# Fitting a nanobody to a DUF2513 domain-containing protein

This site on a DUF2513 domain-containing protein from Bacilli poses a mixed chemical problem. Its helices carry acidic side chains beside hydrophobic ones, and its N-terminal loop exposes backbone groups. A binder has to cover this surface while compensating the polar groups for the water they lose.

Target sequence: MKQLTIGESFSGFLSSLKIRNMGNMTHKEIYEYIFEDFLSDVVAYLGPYTLDRLVNEGIIDGNIYDISKSINDEIFDMINGAEWNVCSVKKSKRWNKIFDDLSKLDNLIHEKWTDEEIEYLKTM

Starting nanobody (VHH): QLQLVESGGGLVQAGGSLRLSCTASGSSGIMGWFRQGPGKEREFVAVINDFGGVTYYVDSVKGRFTISRDNAKNTLYLQMNSLKSEDTAVYYCAAKARDPLTRNYWGKGTRVTVSS

Predicted starting complex, target first:
Amino acid sequence: MKQLTIGESFSGFLSSLKIRNMGNMTHKEIYEYIFEDFLSDVVAYLGPYTLDRLVNEGIIDGNIYDISKSINDEIFDMINGAEWNVCSVKKSKRWNKIFDDLSKLDNLIHEKWTDEEIEYLKTM
Amino acid sequence: QLQLVESGGGLVQAGGSLRLSCTASGSSGIMGWFRQGPGKEREFVAVINDFGGVTYYVDSVKGRFTISRDNAKNTLYLQMNSLKSEDTAVYYCAAKARDPLTRNYWGKGTRVTVSS
């Protein structure tokens, strides 16, 4: 298997921060999107493999790392619990905080890097 | 297009063991196992990163199931020990695409039935 480039890791990290609007999705669509697709993004791009690589390259700082890790930890604490369902995804304070923290991460990246620099970093 | 083929499912007695395999047609990043019990949604079981050193498990299988991978063979494994009737499900192999904007790849599944 060929290892992801740093740019591919960064692109995946960025894409994981963008939560789709769920207002027009069916229950089944939200389930697949959050509990299958988003969960895999959390593992792939908000987990220690990607986060350590991005910190080592100076692409993210310790604050971005810590927030990302806290999202990962929160997701895995919630699995199969009382809020691991579509209704909670739409209404729960825990889920709202996760989504707010993803938005905060996106803002922190754009404070650290210009749009031009971001596009360059995706090519590394 | 990555293809995933699961094998190793079958009928087993409670307390028994099975080892599932999933062969990928090429290299992939994060790989994992999901399962779908009768009348239920497909749910997360275990996942392993590119290196094989970082794993996550759902609480209900911790200590009983072990995920591993052999990257030279493009193969993912799930060793399932101390099986319980609630482990009865179709087990699906999943792989994250190298392109982060591409949807996950899924196998067709392998059936595991645990009799009491």
């Amino acid at each position: 298997m060929k290892q992801l480039t740093i740019g591919e890791s960064f692109s995946g990290f960025l894409s994981s921060l963008k939560i789709r609007n769920m207002g027009n999705m069916t229950h089944k669509e939200i389930y697949e999107y959050i509990f299958e697709d988003f969960l895999s993004d959390v593992v792939a791009y908000l987990g220690p493999y990607t986060l350590d690589r991005l910190v080592n390259e100076g692409i993210i700082d310790g604050n971005i790392y810590d927030i990302s890790k806290s999202i990962n930890d929160e997701i895995f604490d919630m699995i199969n619990g009382a809020e691991w369902n579509v209704c909670s995804v739409k209404k729960s304070k825990r889920w709202n905080k996760i989504f707010d923290d993803l938005s905060k991460l996106d803002n922190l990246i754009h404070e650290k890097w210009t749009d031009e620099e971001i596009e360059y970093l995706k090519t590394m | 297009q990555l293809q995933l083929v699961e094998s190793g499912g079958g009928l087993v007695q409670a307390g028994g063991s099975l080892r599932l395999s999933c062969t990928a047609s090429g290299s992939s990043g994060i790989m994992g196992w999901f399962r779908q019990g009768p009348g239920k949604e497909r749910e997360f079981v275990a996942v392993i990163n590119d290196f094989g050193g970082v794993t996550y498990y759902v609480d209900s299988v911790k200590g009983r199931f072990t995920i591993s991978r052999d990257n030279a063979k493009n193969t993912l494994y799930l060793q399932m020990n101390s099986l319980k009737s609630e482990d009865t499900a179709v087990y699906y192999c999943a792989a994250k695409a190298r392109d982060p904007l591409t949807r996950n790849y899924w196998g067709k599944g392998t059936r595991v039935t645990v009799s009491s």

Every structure here is a model, and every verdict on binding comes from a computed assessment of the interface, not a measurement. Residues are numbered sequentially along each chain, not by an antibody scheme. Each design is made from, and compared with, the best so far, called the template.

## 1. D50V

Q: What happens when the binder's Asp50 becomes valine?

A: The design ranks far better and becomes the template. Asp50 only grazes target Met1, Leu4 and Tyr49, and valine makes no lasting contact, so the likely benefit is removing a charge from hydrophobic surroundings. Target Met1 also trades binder Asn71 for Phe51 as a partner.

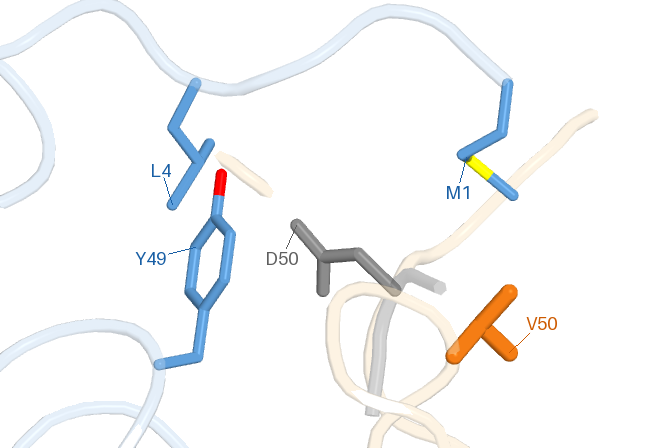
D50V near target Met1, Leu4 and Tyr49, with the old side chain gray, the new one orange and target residues blue. These views use one predicted model apiece and draw its polar contacts as dashes; some don't hold up in repeat predictions, and the text doesn't count them.

## 2. F51P

Q: How does proline fare in place of binder Phe51?

A: Predicted binding is weaker. Phenylalanine lies against the target's first four residues and Tyr49, whereas proline reaches only Gln3 and Tyr49. The broad aromatic ring probably covers the N-terminal loop in a way that proline cannot.

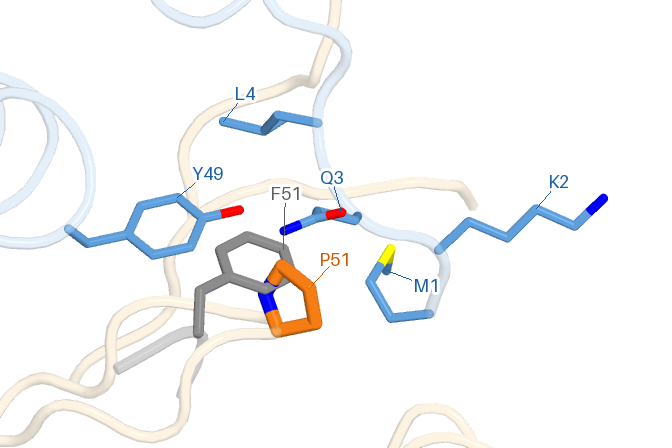
F51P with target Met1 to Leu4 and Tyr49.

## 3. R98H

Q: What if histidine replaces Arg98 in the binder's CDR3 loop?

A: This design ranks worse. Arginine hydrogen-bonds to the backbone of target Lys2 and Gln3, rests against Leu4 and forms a salt bridge with Glu8. Histidine keeps only the Leu4 contact, presumably because it is shorter and mostly uncharged.

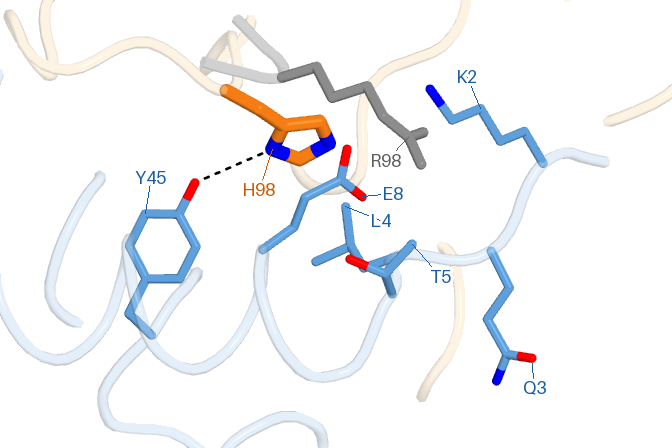
R98H with target Lys2, Gln3, Leu4 and Glu8.

## 4. K96Y

Q: What does tyrosine do in place of binder Lys96?

A: It is predicted to weaken binding greatly. Lysine sits among target Ser40, Asp41, Ala44 and Tyr45, pairing its charge with Asp41. The tyrosine design cannot be placed reliably, so lost charge and added bulk are only plausible explanations.

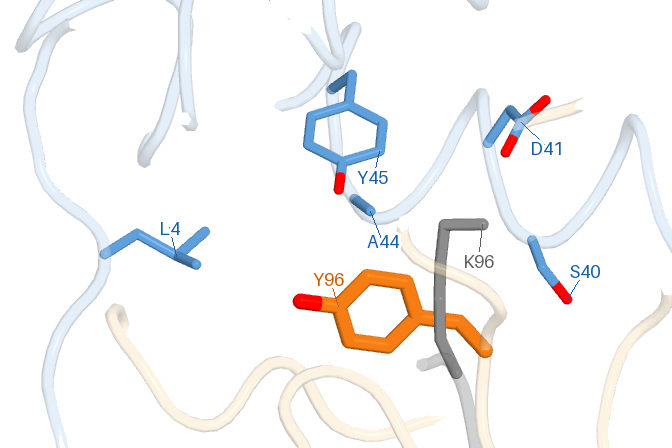
K96Y with target Ser40, Asp41, Ala44 and Tyr45.

## 5. V47I/P100D

Q: What follows when binder Val47 becomes isoleucine and Pro100 becomes aspartate?

A: The ranking hardly moves, and the template stays. Isoleucine meets target Val43 just as valine does. Aspartate gives up proline's contacts with target Gly12 and Tyr45, while binder Leu101 picks up target Ser11. The substitutions may each be harmless, or their effects may cancel.

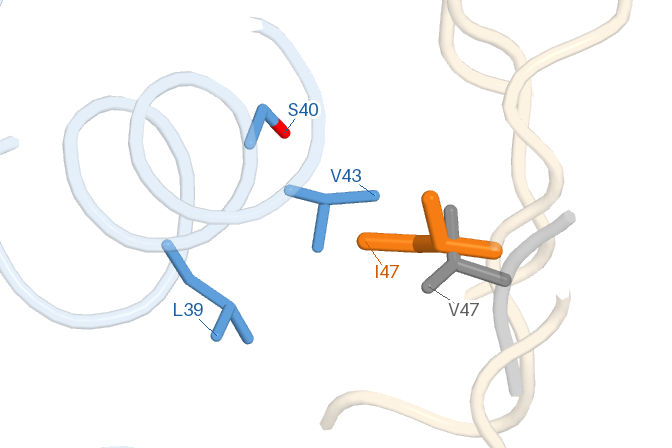
V47I with target Leu39, Ser40 and Val43.

## 6. I30A/N104D

Q: How does the binder do with alanine for Ile30 and aspartate for Asn104?

A: It is predicted to bind far worse. In the template, Ile30 touches target Val43 and Ala44, and Asn104 hydrogen-bonds to target Ser40. The new complex is too uncertain to read. An extra negative charge beside an acidic helix is a reasonable suspect, but this design does not separate the two substitutions.

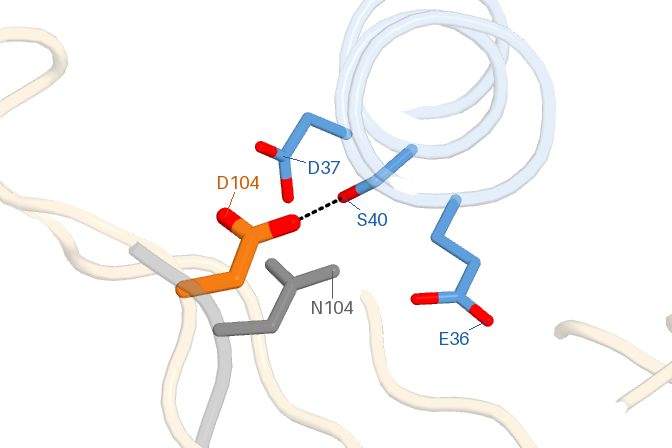
N104D with target Glu36, Asp37 and Ser40.

## 7. R98T

Q: What is the effect of threonine at binder position 98?

A: Predicted binding is weaker. Like histidine, threonine still touches target Leu4 but loses the Glu8 salt bridge and the bonds to the loop's backbone. New hydrogen bonds between binder Asp59 and target Asn80 apparently do not make up the difference.

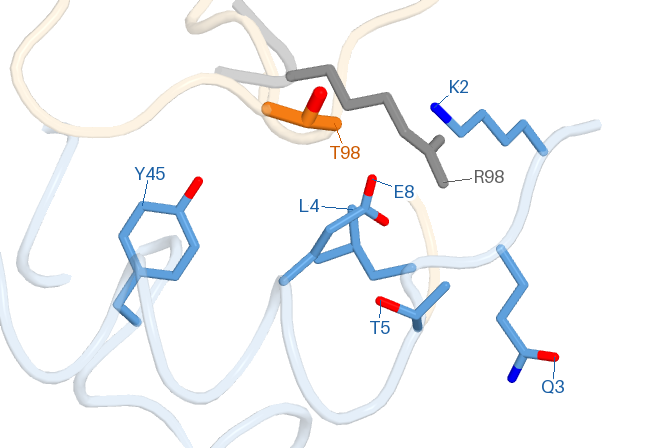
R98T with target Lys2, Gln3, Leu4 and Glu8.

## 8. F51R/R98K

Q: What if binder Phe51 becomes arginine while Arg98 becomes lysine?

A: The pair ranks far worse. Arg51 retains target Tyr49 but leaves the N-terminal loop. Lys98 touches target Leu4 and Glu8 without the salt bridge or backbone bonds, suggesting that charge alone does not replace arginine's branched, hydrogen-bonding tip. Either substitution could contribute to the drop.

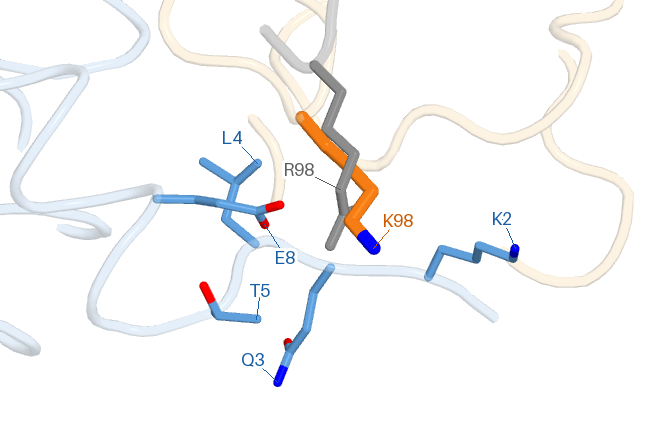
R98K with target Lys2, Gln3, Leu4 and Glu8.

## 9. P100H

Q: How does histidine compare with the binder's Pro100?

A: Predicted binding is about the same, so proline stays. Its contacts with target Gly12 and Tyr45 disappear, but neighboring binder Leu101 now meets target Glu8 and Ser11. This stretch of the loop seems able to exchange one modest contact for another.

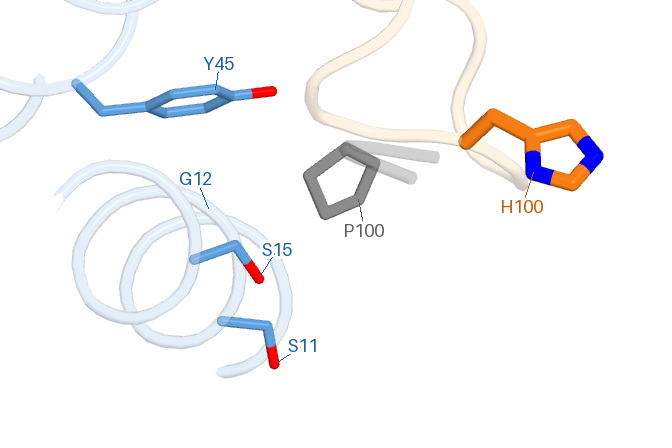
P100H with target Ser11, Gly12, Ser15 and Tyr45.

## 10. R98G/R103G

Q: What happens with glycine in place of both Arg98 and Arg103 in the binder?

A: Predicted binding is far weaker. Gly98 loses the links to the target's N-terminal backbone and Glu8, and merely brushes Tyr45. Gly103 loses a salt bridge with target Asp37. Lost charge pairs and a floppier loop are both likely costs, though the share due to position 103 is unknown.

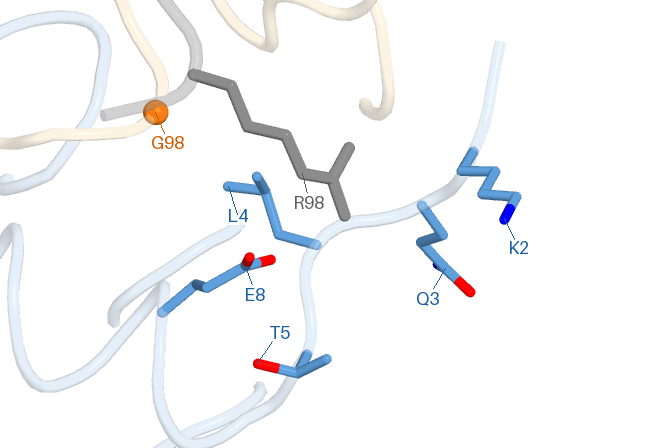
R98G with target Lys2, Gln3, Leu4 and Glu8.

## 11. S28D/I30L

Q: What comes of aspartate for Ser28 and leucine for Ile30 in the binder's CDR1 loop?

A: The design ranks worse. Position 28 only skims target Met1 either way, while leucine keeps target Val43 and Ala44 and adds Ser40. The contacts do not explain the decline.

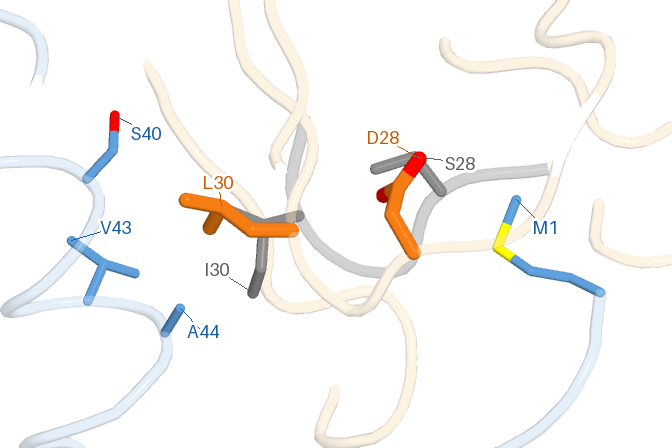
S28D/I30L with target Met1, Ser40, Val43 and Ala44.

## 12. Y56L

Q: How does leucine fare in place of binder Tyr56?

A: It is predicted to weaken binding sharply. Tyrosine lies against target Val43 and Phe76 and hydrogen-bonds to Asn72. Leucine keeps Phe76 and reaches Ile79 but loses the other partners. Hydrophobicity alone appears insufficient here.

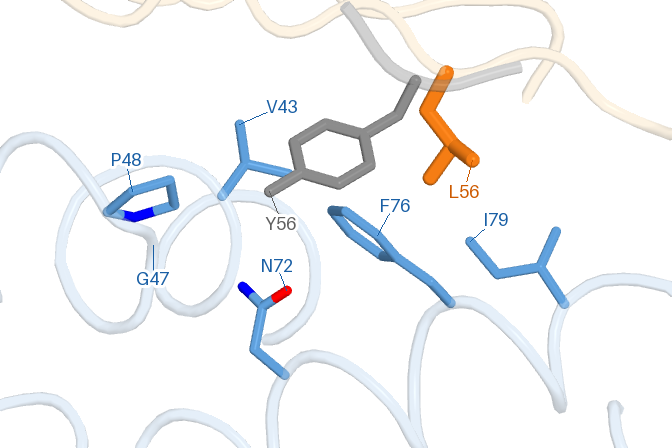
Y56L with target Val43, Asn72, Phe76 and Ile79.

## 13. I30L/Y56M

Q: What about leucine at binder position 30 together with methionine at 56?

A: This combination ranks far worse. Leu30 again adds target Ser40 to Val43 and Ala44, while Met56 holds only target Phe76. The lost Val43 and Asn72 contacts echo design 12, although I30L may also contribute.

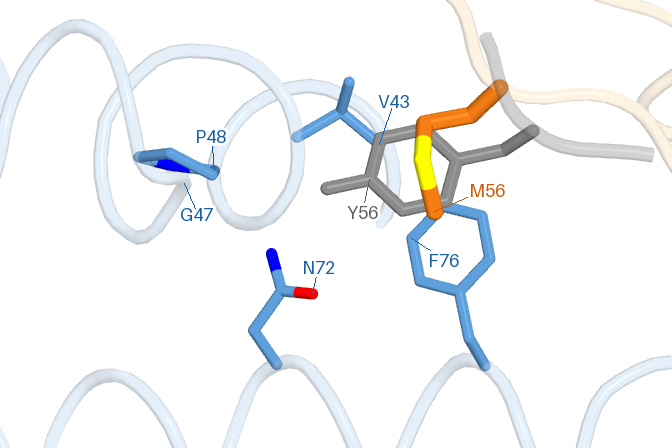
Y56M with target Val43, Asn72 and Phe76.

## 14. Y56I

Q: And if binder Tyr56 becomes isoleucine?

A: The design is predicted to bind far worse. Isoleucine touches only target Phe76, and binder Arg103 ends up near the like charge of target Arg20. All three replacements at 56 lose target Val43 and Asn72, which suggests that tyrosine's long ring and hydroxyl suit this spot.

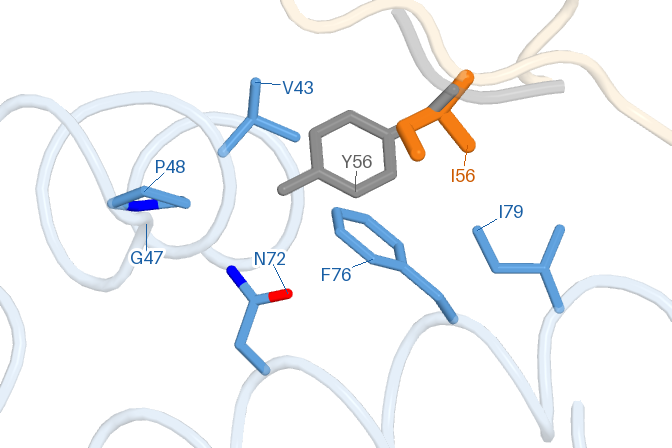
Y56I with target Val43, Asn72 and Phe76.

## 15. I30A/V54Y

Q: What results when binder Ile30 becomes alanine and Val54 becomes tyrosine?

A: Predicted binding is stronger, and both substitutions join D50V in the template. Alanine still meets target Val43 and Ala44 and adds Ser40. Tyr54 settles against target Pro48, which valine scarcely reaches, and aromatic rings often pair well with proline. Neither substitution is tested alone, but finding Ala30 tolerated here shifts suspicion in design 6 toward N104D.

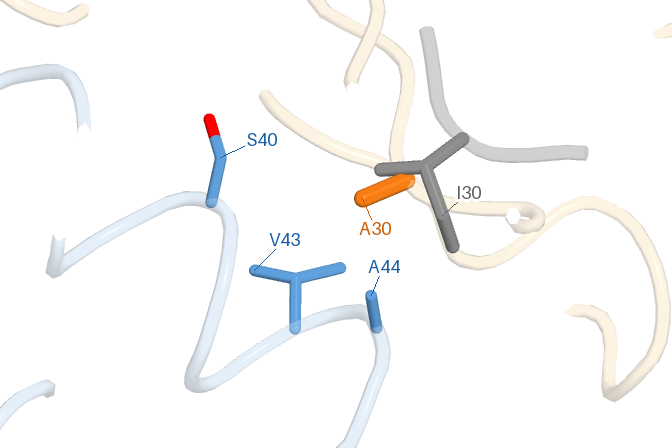
I30A with target Ser40, Val43 and Ala44.

## 16. V50G/L101S

Q: How does the binder respond to glycine for Val50 and serine for Leu101?

A: It ranks about level with the template, which is kept. Val50 and Leu101 have only glancing contacts, with target Met1 and Ser15 respectively. Glycine just grazes target Tyr49, and serine finds no regular partner. This fits the idea that design 1 gains more from losing aspartate than from adding valine.

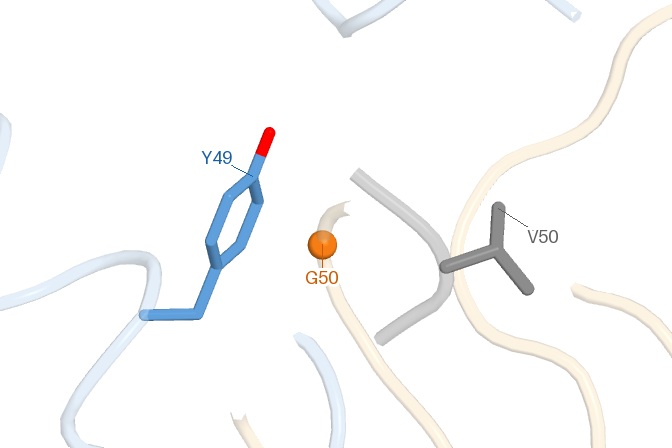
V50G near target Tyr49, with the old binder laid onto the new pose.

## 17. G29V

Q: What does valine do in place of binder Gly29?

A: It is predicted to strengthen binding and enters the template. Glycine has no stable contact, whereas valine nestles against target Leu4, Ala44 and Tyr45, probably filling a hydrophobic gap between loop and helix. Binder Tyr54 also gains contacts with target Gly47 and Tyr49 and a hydrogen bond to the Val43 backbone.

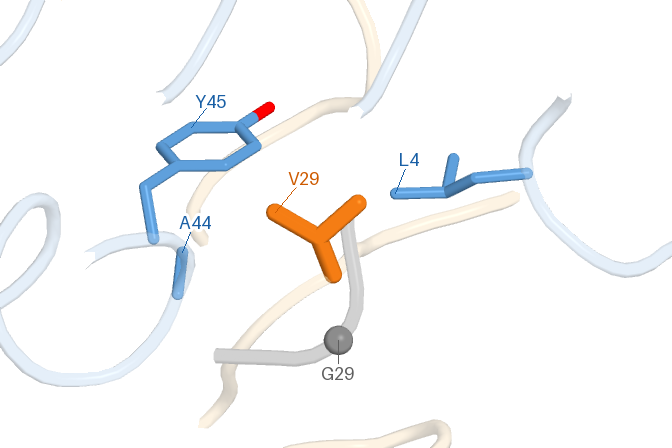
G29V with target Leu4, Ala44 and Tyr45.

## 18. L101A

Q: What if binder Leu101 becomes alanine?

A: Predicted binding is essentially unchanged, and the template keeps leucine. Leucine only brushes target Ser15, and alanine has no persistent contact. As in design 16, this side chain seems to contribute little.

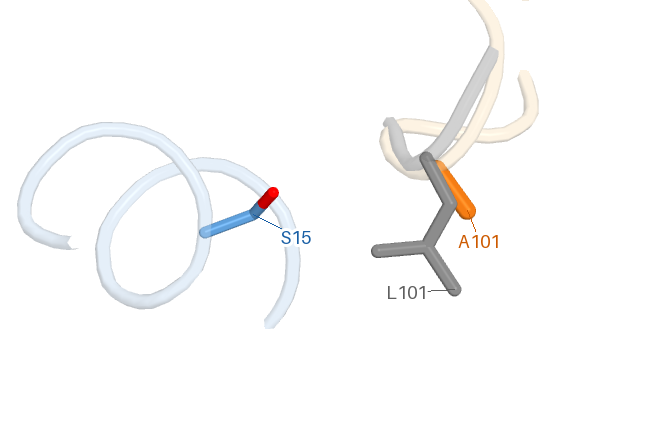
L101A near target Ser15.

## What this target wants from a binder

The best overall is design 17, G29V/I30A/D50V/V54Y, which ranks far better than the start and has a confidently predicted interface.

Final sequence: QLQLVESGGGLVQAGGSLRLSCTASGSSVAMGWFRQGPGKEREFVAVINVFGGYTYYVDSVKGRFTISRDNAKNTLYLQMNSLKSEDTAVYYCAAKARDPLTRNYWGKGTRVTVSS

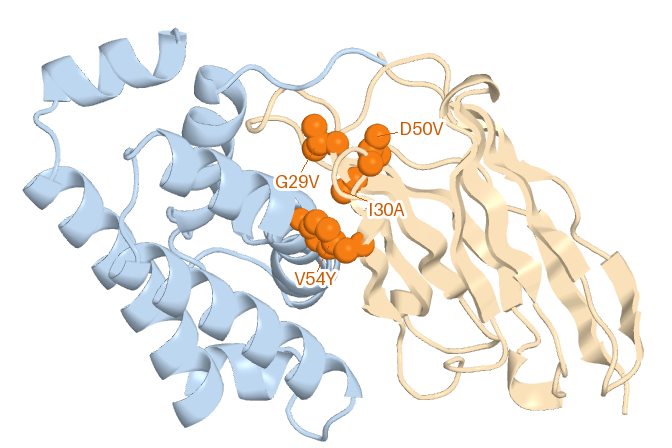
The whole final complex, with the target pale blue, the binder pale orange and the side chains that differ from the start as orange spheres.

The predictions favor positive side chains facing the target's acids. Binder Lys96 pairs with target Asp41, and binder Arg98 ties target Glu8 to the N-terminal backbone. Binder Arg103 pairs with target Glu32 and Asp37, and binder Asn104 hydrogen-bonds to the same helix, though neither is tested alone.

On the hydrophobic surfaces, they favor specific shapes: Phe51 across the target's N-terminal loop, Tyr56 spanning target Val43, Phe76 and Asn72, and Val29 against target Leu4, Ala44 and Tyr45. In the binder, small Ala30 and aromatic Tyr54 are favored as a pair. Its framework residues Phe34, Arg42, Phe44 and Trp106 also line the interface but are never varied.

The models disfavor aspartate at binder position 50, aliphatic replacements for Tyr56, and the tested replacements for Phe51, Lys96 and Arg98. Aspartate at 104 is also suspect. Binder positions 100 and 101 tolerate the substitutions tried with little change in predicted binding.